# Tuning a nanobody against a Clostridium sigma-70 subunit

The surface this nanobody covers is almost entirely helical, with hydrophobic side chains set among lysines, arginines and glutamates. It belongs to RNA polymerase subunit sigma-70 from Clostridium, and the sequence used may be just one domain of that protein.

Target: MDKRILEQYIDACAQVKETKAELEKIRRAKKRQEQDVVKGSSHDFPYTMQTYRIEGLAYASMQEPGAEDRLEEVLKERLRNAARIKQDVEVWINTIPVRMQRIIRYRIFEGMTWEQVAIRMGRGATEISMKKEYSRFMG

Starting nanobody: EVQLVESGGGLVQPGRSLTLSCAASGFTVSTYIMGWYRQAPGKQRELVAAILGGATVYADSVKGRFTISRDNAKNSIYLQMNSLRPEDTALYYCAAHDLGDLTDYWGQGTQVTVSS

A model of the two together, with the target as the first chain:
Amino acid sequence: MDKRILEQYIDACAQVKETKAELEKIRRAKKRQEQDVVKGSSHDFPYTMQTYRIEGLAYASMQEPGAEDRLEEVLKERLRNAARIKQDVEVWINTIPVRMQRIIRYRIFEGMTWEQVAIRMGRGATEISMKKEYSRFMG
Amino acid sequence: EVQLVESGGGLVQPGRSLTLSCAASGFTVSTYIMGWYRQAPGKQRELVAAILGGATVYADSVKGRFTISRDNAKNSIYLQMNSLRPEDTALYYCAAHDLGDLTDYWGQGTQVTVSS
Repeated sequence: MDKRILEQYIDACAQVKETKAELEKIRRAKKRQEQDVVKGSSHDFPYTMQTYRIEGLAYASMQEPGAEDRLEEVLKERLRNAARIKQDVEVWINTIPVRMQRIIRYRIFEGMTWEQVAIRMGRGATEISMKKEYSRFMG
Repeated sequence: EVQLVESGGGLVQPGRSLTLSCAASGFTVSTYIMGWYRQAPGKQRELVAAILGGATVYADSVKGRFTISRDNAKNSIYLQMNSLRPEDTALYYCAAHDLGDLTDYWGQGTQVTVSS
């Protein structure tokens, strides 16, 4: 019984999110660089050229040839990993006590607050008791 | 508020094609991991395909036969299923996975039956 699979899924999703955010930064930097080149053709020397070189070098460093393609491949691999771990989470959830299955699905996958979970579980459940059960089970 | 509505299921002969559709409301499909899952009788629900941005993944059993796609203008995803086999028979679910808070949203499913 490996409850750590849920933590692995959480981390895998964070990794996908971070990779997607980094890819969007590269795409935005590409767009700004294209706009700055058009703007720089106005020849606002000497200040504009200095700023342009510093920013251009930073953009060039972020925009190495093939960087976007490489990060897209990383995103695909991380998406595959998250999807695989999600499948393992679904298998694992089916092996634990049904009460805990419901608590985890409500709290983690349906986005309920602990108070809402308590209402759904009924039978005298409270926000505090739901937190304690979850924490005790997950360690 | 979040809804996922599948359509396009049906009974088809082996070797034929179907296209499943999933219309989403209450969120933007481009910001979630969108996926197709299936559950055959007596089996666990399994991932068929998922999409995020330009990245796609497929189960080995459907790779080369199925294609997931996204239409941001219609806030929808699709599953093109070619060369269907009897073992593809299942209830197919559209799902959305929120990367921020890990919330899952599921459609009610659309049945695909591949039989002679």

All structures and effects on binding described here are computed predictions, plausible but not measured. Residues are numbered sequentially along each chain, not by an antibody scheme. Each step makes one mutation in the running best, initially the starting nanobody, and is compared with it.

## Step 1: D104A

D104A, in CDR3, scores below the starting design. The aspartate forms a salt bridge with target K86, rests against target F109 and shares a backbone hydrogen bond with it, although it also lies near the negative charge of target E90. Alanine cannot form the salt bridge, and the variant has no reliable predicted pose. The attraction to K86 may therefore outweigh any repulsion from E90.

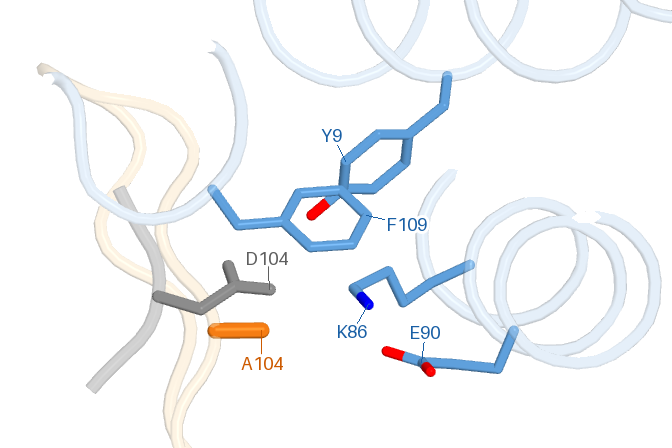
D104A is shown with the old side chain in gray, the new one in orange, and target Y9, K86, E90 and F109 in blue. Each close-up shows one of several predicted models, with close polar atoms joined by dashes; the description keeps to bonds found in a majority of the models.

## Step 2: L52W

In CDR2, L52W is predicted to diminish binding. The leucine lies against target K20 and L79, whereas the tryptophan variant cannot be placed with confidence. Its large ring may be too bulky for this spot, and leucine stays.

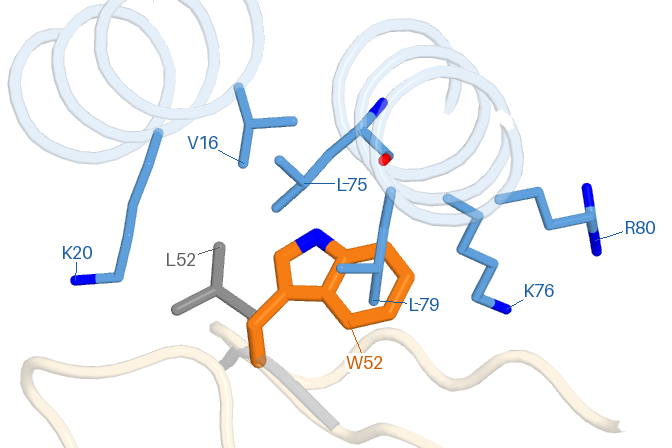
L52W is laid onto the earlier pose, beside target V16, K20, L75, K76, L79 and R80.

## Step 3: A55G

A55G, also in CDR2, ranks lower than the running best. Alanine touches target L75 and K76, and with glycine the pose becomes uncertain. Losing the methyl group probably costs packing and may also loosen the loop.

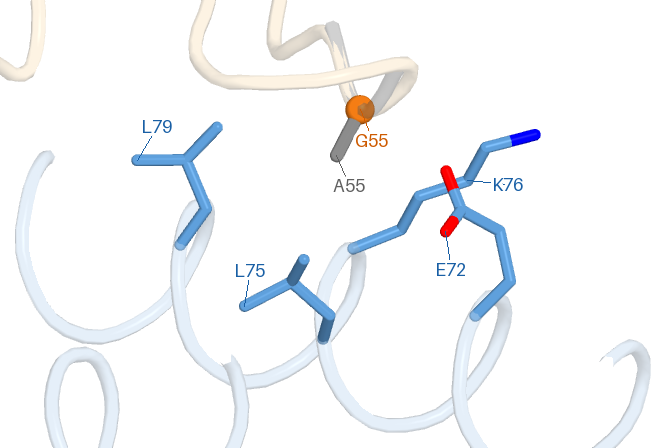
A55G is overlaid on the earlier pose with target E72, L75, K76 and L79.

## Step 4: D104N

Back in CDR3, D104N scores below the running best. Asparagine is nearly the shape of aspartate but lacks the charge that pairs with target K86. No dependable pose emerges, but so conservative a change suggests that the charge itself matters.

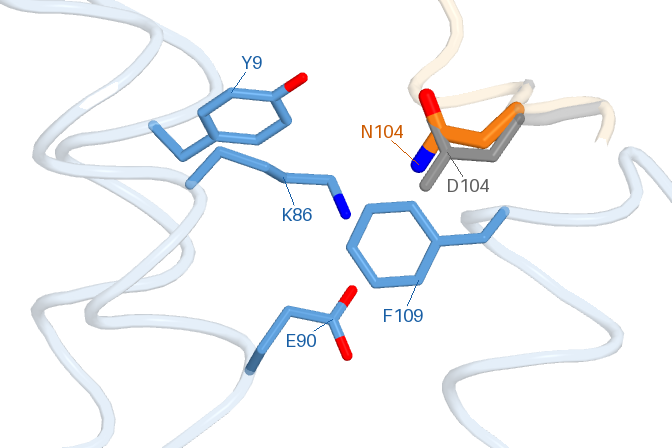
D104N is superimposed on the earlier pose, near target Y9, K86, E90 and F109.

## Step 5: G100Y

The CDR3 mutation G100Y leaves the ranking about the same, so glycine is kept. Glycine only grazes target K17, while tyrosine settles against it. A ring can cover the hydrocarbon stem of a lysine, but that added contact appears to bring little here.

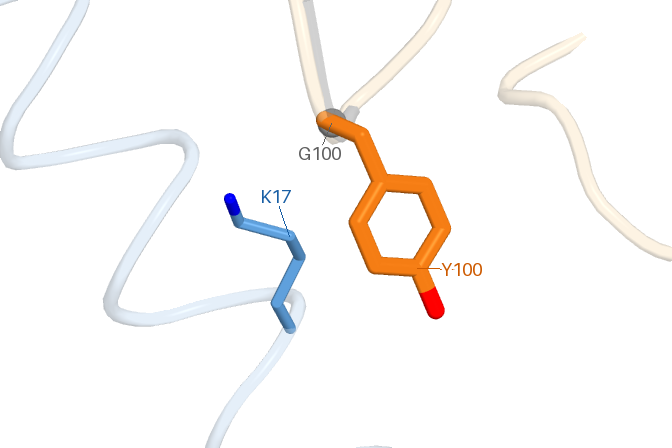
G100Y is shown next to target K17.

## Step 6: L102P

L102P is predicted to diminish binding. This CDR3 leucine nestles against a hydrophobic patch of target I10, C13 and I108, and the proline variant has no trustworthy placement. Proline is shorter and constrains the backbone, either of which could disturb the fit.

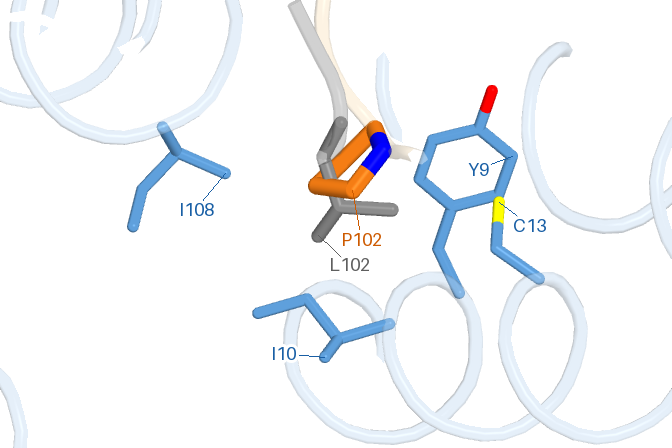
L102P appears with target Y9, I10, C13 and I108.

## Step 7: L102I

The milder L102I also ranks lower. Isoleucine matches leucine in size and is similarly hydrophobic, but it branches closer to the backbone. Its contacts cannot be read with confidence, though the result suggests that the patch around target I10 and I108 is sensitive to shape.

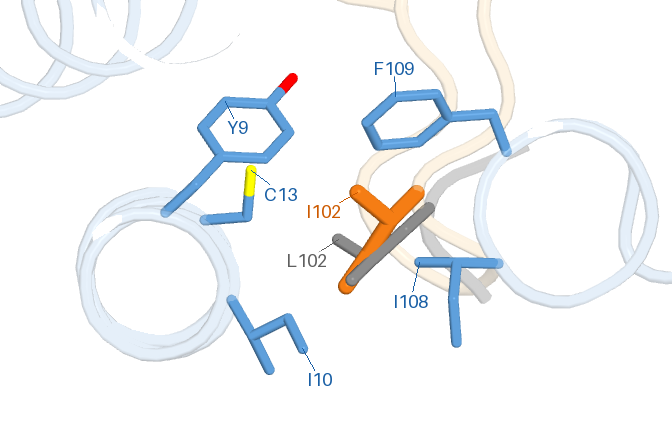
L102I is drawn among target Y9, I10, C13, I108 and F109.

## Step 8: S30G

With S30G, in CDR1, the design scores about level with the running best, and serine is retained. Both residues merely brush target K20, so the serine side chain probably contributes little.

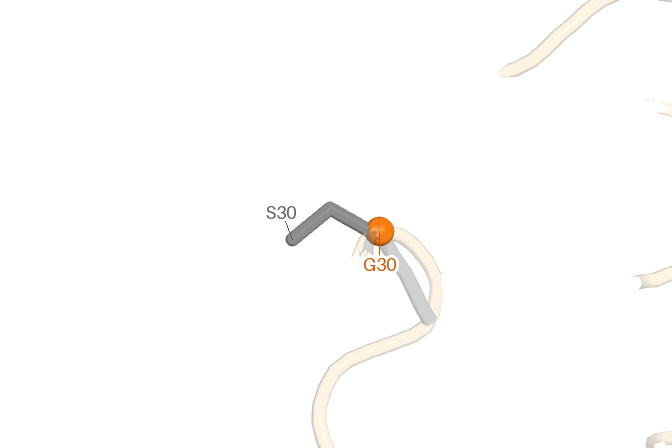
S30G is shown with no target residue near enough to draw.

## Step 9: D104G

D104G ranks lower than the running best. Glycine removes the CDR3 side chain that pairs with target K86, and the binding pose is left in doubt. Extra flexibility could play a part, but the missing charge is what it shares with alanine and asparagine.

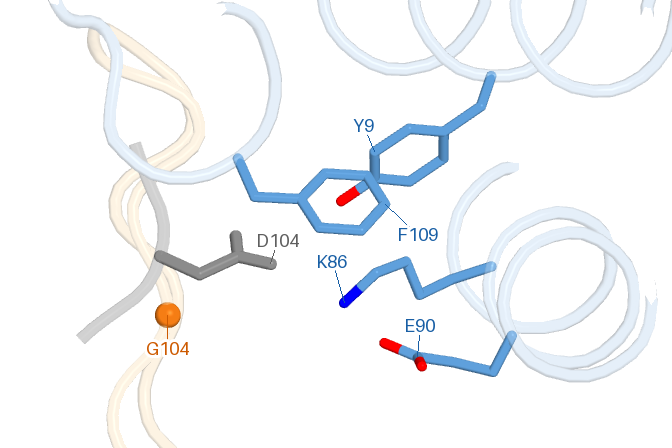
D104G is seen alongside target Y9, K86, E90 and F109.

## Step 10: D104L

At the same position, D104L is predicted to diminish binding. Leucine could in principle lean on target F109 and avoid repelling target E90, yet the variant finds no convincing pose. Hydrophobic bulk seems a poor substitute for the salt bridge, and the starting design remains the running best.

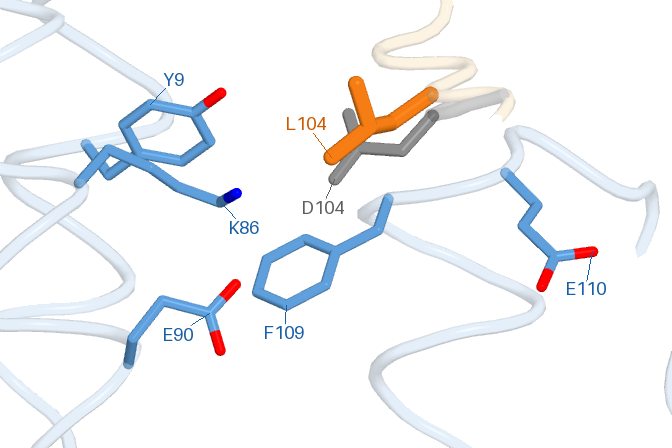
D104L is shown with target Y9, K86, E90, F109 and E110.

## Step 11: L52I

L52I, in CDR2, scores above the starting design and becomes the running best. Isoleucine keeps the contacts with target K20 and L79 and adds one with target V16. Branching nearer the backbone apparently fills this space better without adding volume.

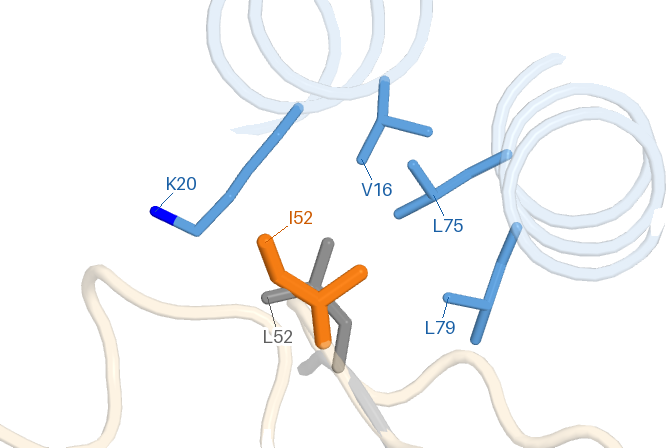
L52I appears beside target V16, K20, L75 and L79.

## Step 12: I52H

I52H ranks far lower than the new running best, so isoleucine stays. The packing against target V16, K20 and L79 gives way to an uncertain pose. Histidine is flat and fairly polar, and together with tryptophan it suggests that this site prefers an aliphatic side chain to a ring.

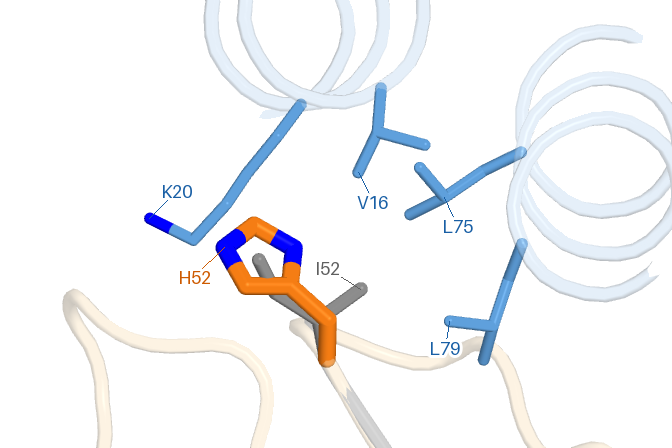
I52H is laid onto the earlier pose with target V16, K20, L75 and L79.

## Step 13: A50W

The CDR2 mutation A50W scores below the running best and is dropped. Alanine only just reaches target L79, whereas tryptophan presses against target A83, K86 and Q87, and the nanobody shifts. Binder L99 trades target V16 for L79, and binder D101 gains a salt bridge with target K17. The new contacts presumably fail to make up for displacing a better-fitting arrangement.

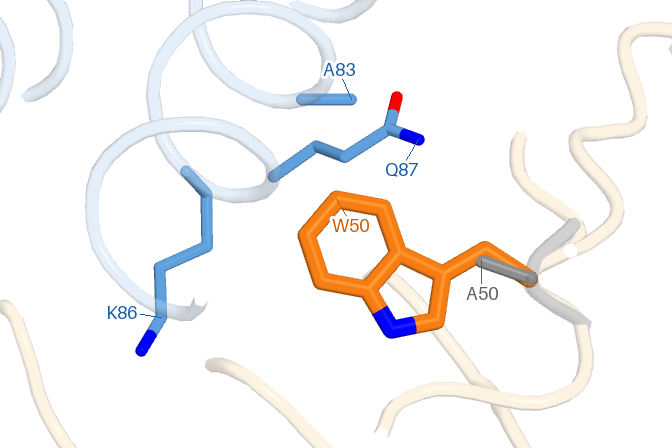
A50W is shown near target A83, K86 and Q87, with the old binder laid onto the new pose.

## Step 14: G100D

G100D is predicted to boost binding and joins L52I in the running best. This CDR3 glycine has no consistent target contact, while aspartate forms a salt bridge with target K17. Since tyrosine reaches the same lysine without benefit, the complementary charge is the likely source of the gain.

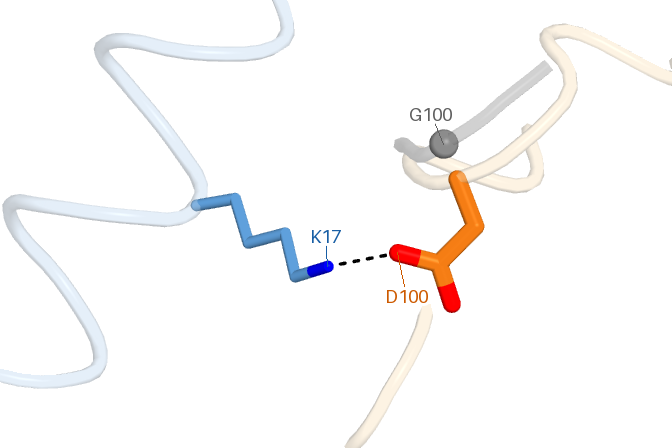
G100D is drawn beside target K17.

## Step 15: L102V

L102V scores far below the running best, and leucine is retained. In this design the CDR3 leucine contacts target Y9 as well as I10, C13 and I108, while the valine variant cannot be reliably positioned. Valine is shorter and, like isoleucine, branches next to the backbone, so it may lack both the reach and the shape required.

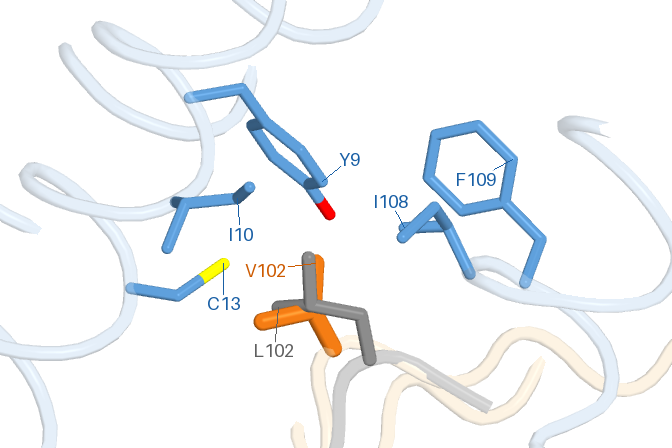
L102V appears among target Y9, I10, C13, I108 and F109.

## Step 16: A55V

A55V, in CDR2, ranks higher and is carried forward. Valine keeps the contacts with target L75 and K76 and extends to target E72. Nearby, the backbone of binder G53 gains a hydrogen bond to target R27. The trend from glycine through alanine to valine suggests that more nonpolar surface helps, perhaps also by settling the loop.

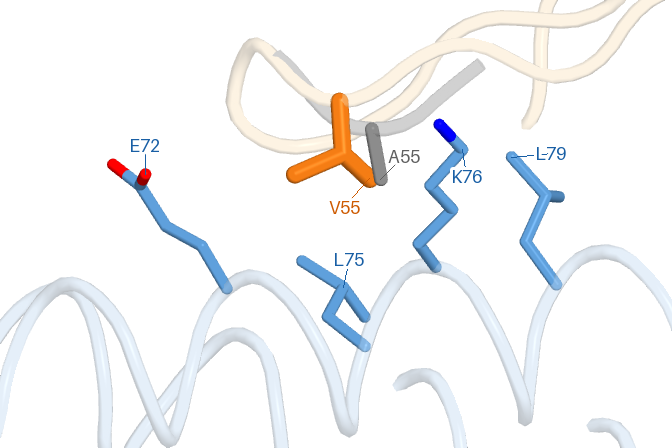
A55V is shown with target E72, L75, K76 and L79.

## The resulting design

The best design overall carries L52I+A55V+G100D. It ranks far higher than the start, and its interface is predicted with moderate confidence.

Final nanobody: EVQLVESGGGLVQPGRSLTLSCAASGFTVSTYIMGWYRQAPGKQRELVAAIIGGVTVYADSVKGRFTISRDNAKNSIYLQMNSLRPEDTALYYCAAHDLDDLTDYWGQGTQVTVSS

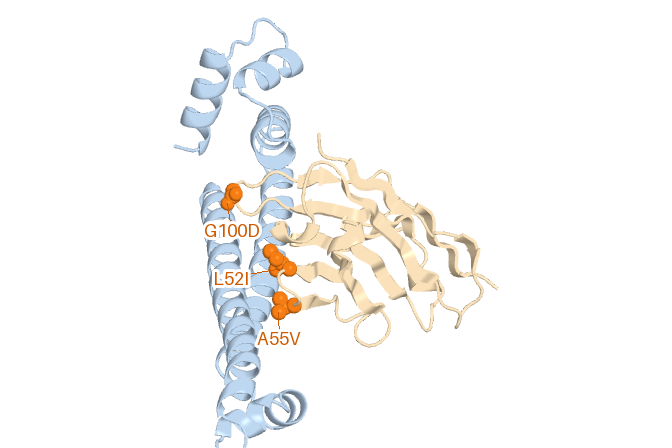
The whole final complex is shown with the target in pale blue, the binder in pale orange and the side chains of L52I+A55V+G100D as orange spheres.

## What this target wants from a binder

The predictions favor an interface carried mainly by CDR2 and CDR3, with aliphatic side chains matched to each site. Binder position 52 does best with isoleucine against target V16, K20 and L79, and position 55 with valine against target E72, L75 and K76. Position 102 prefers leucine on the patch of target Y9, I10 and I108. Binder I33, V57 and L99 add further packing, though no mutation tests them.

They also favor aspartate at binder positions 100 and 104, opposite target K17 and K86 respectively.

The changes they argue against are removing the charge at binder position 104, placing tryptophan at 50 or an aromatic ring at 52, trimming 55 to glycine, and replacing L102 with proline or a side chain that branches next to the backbone.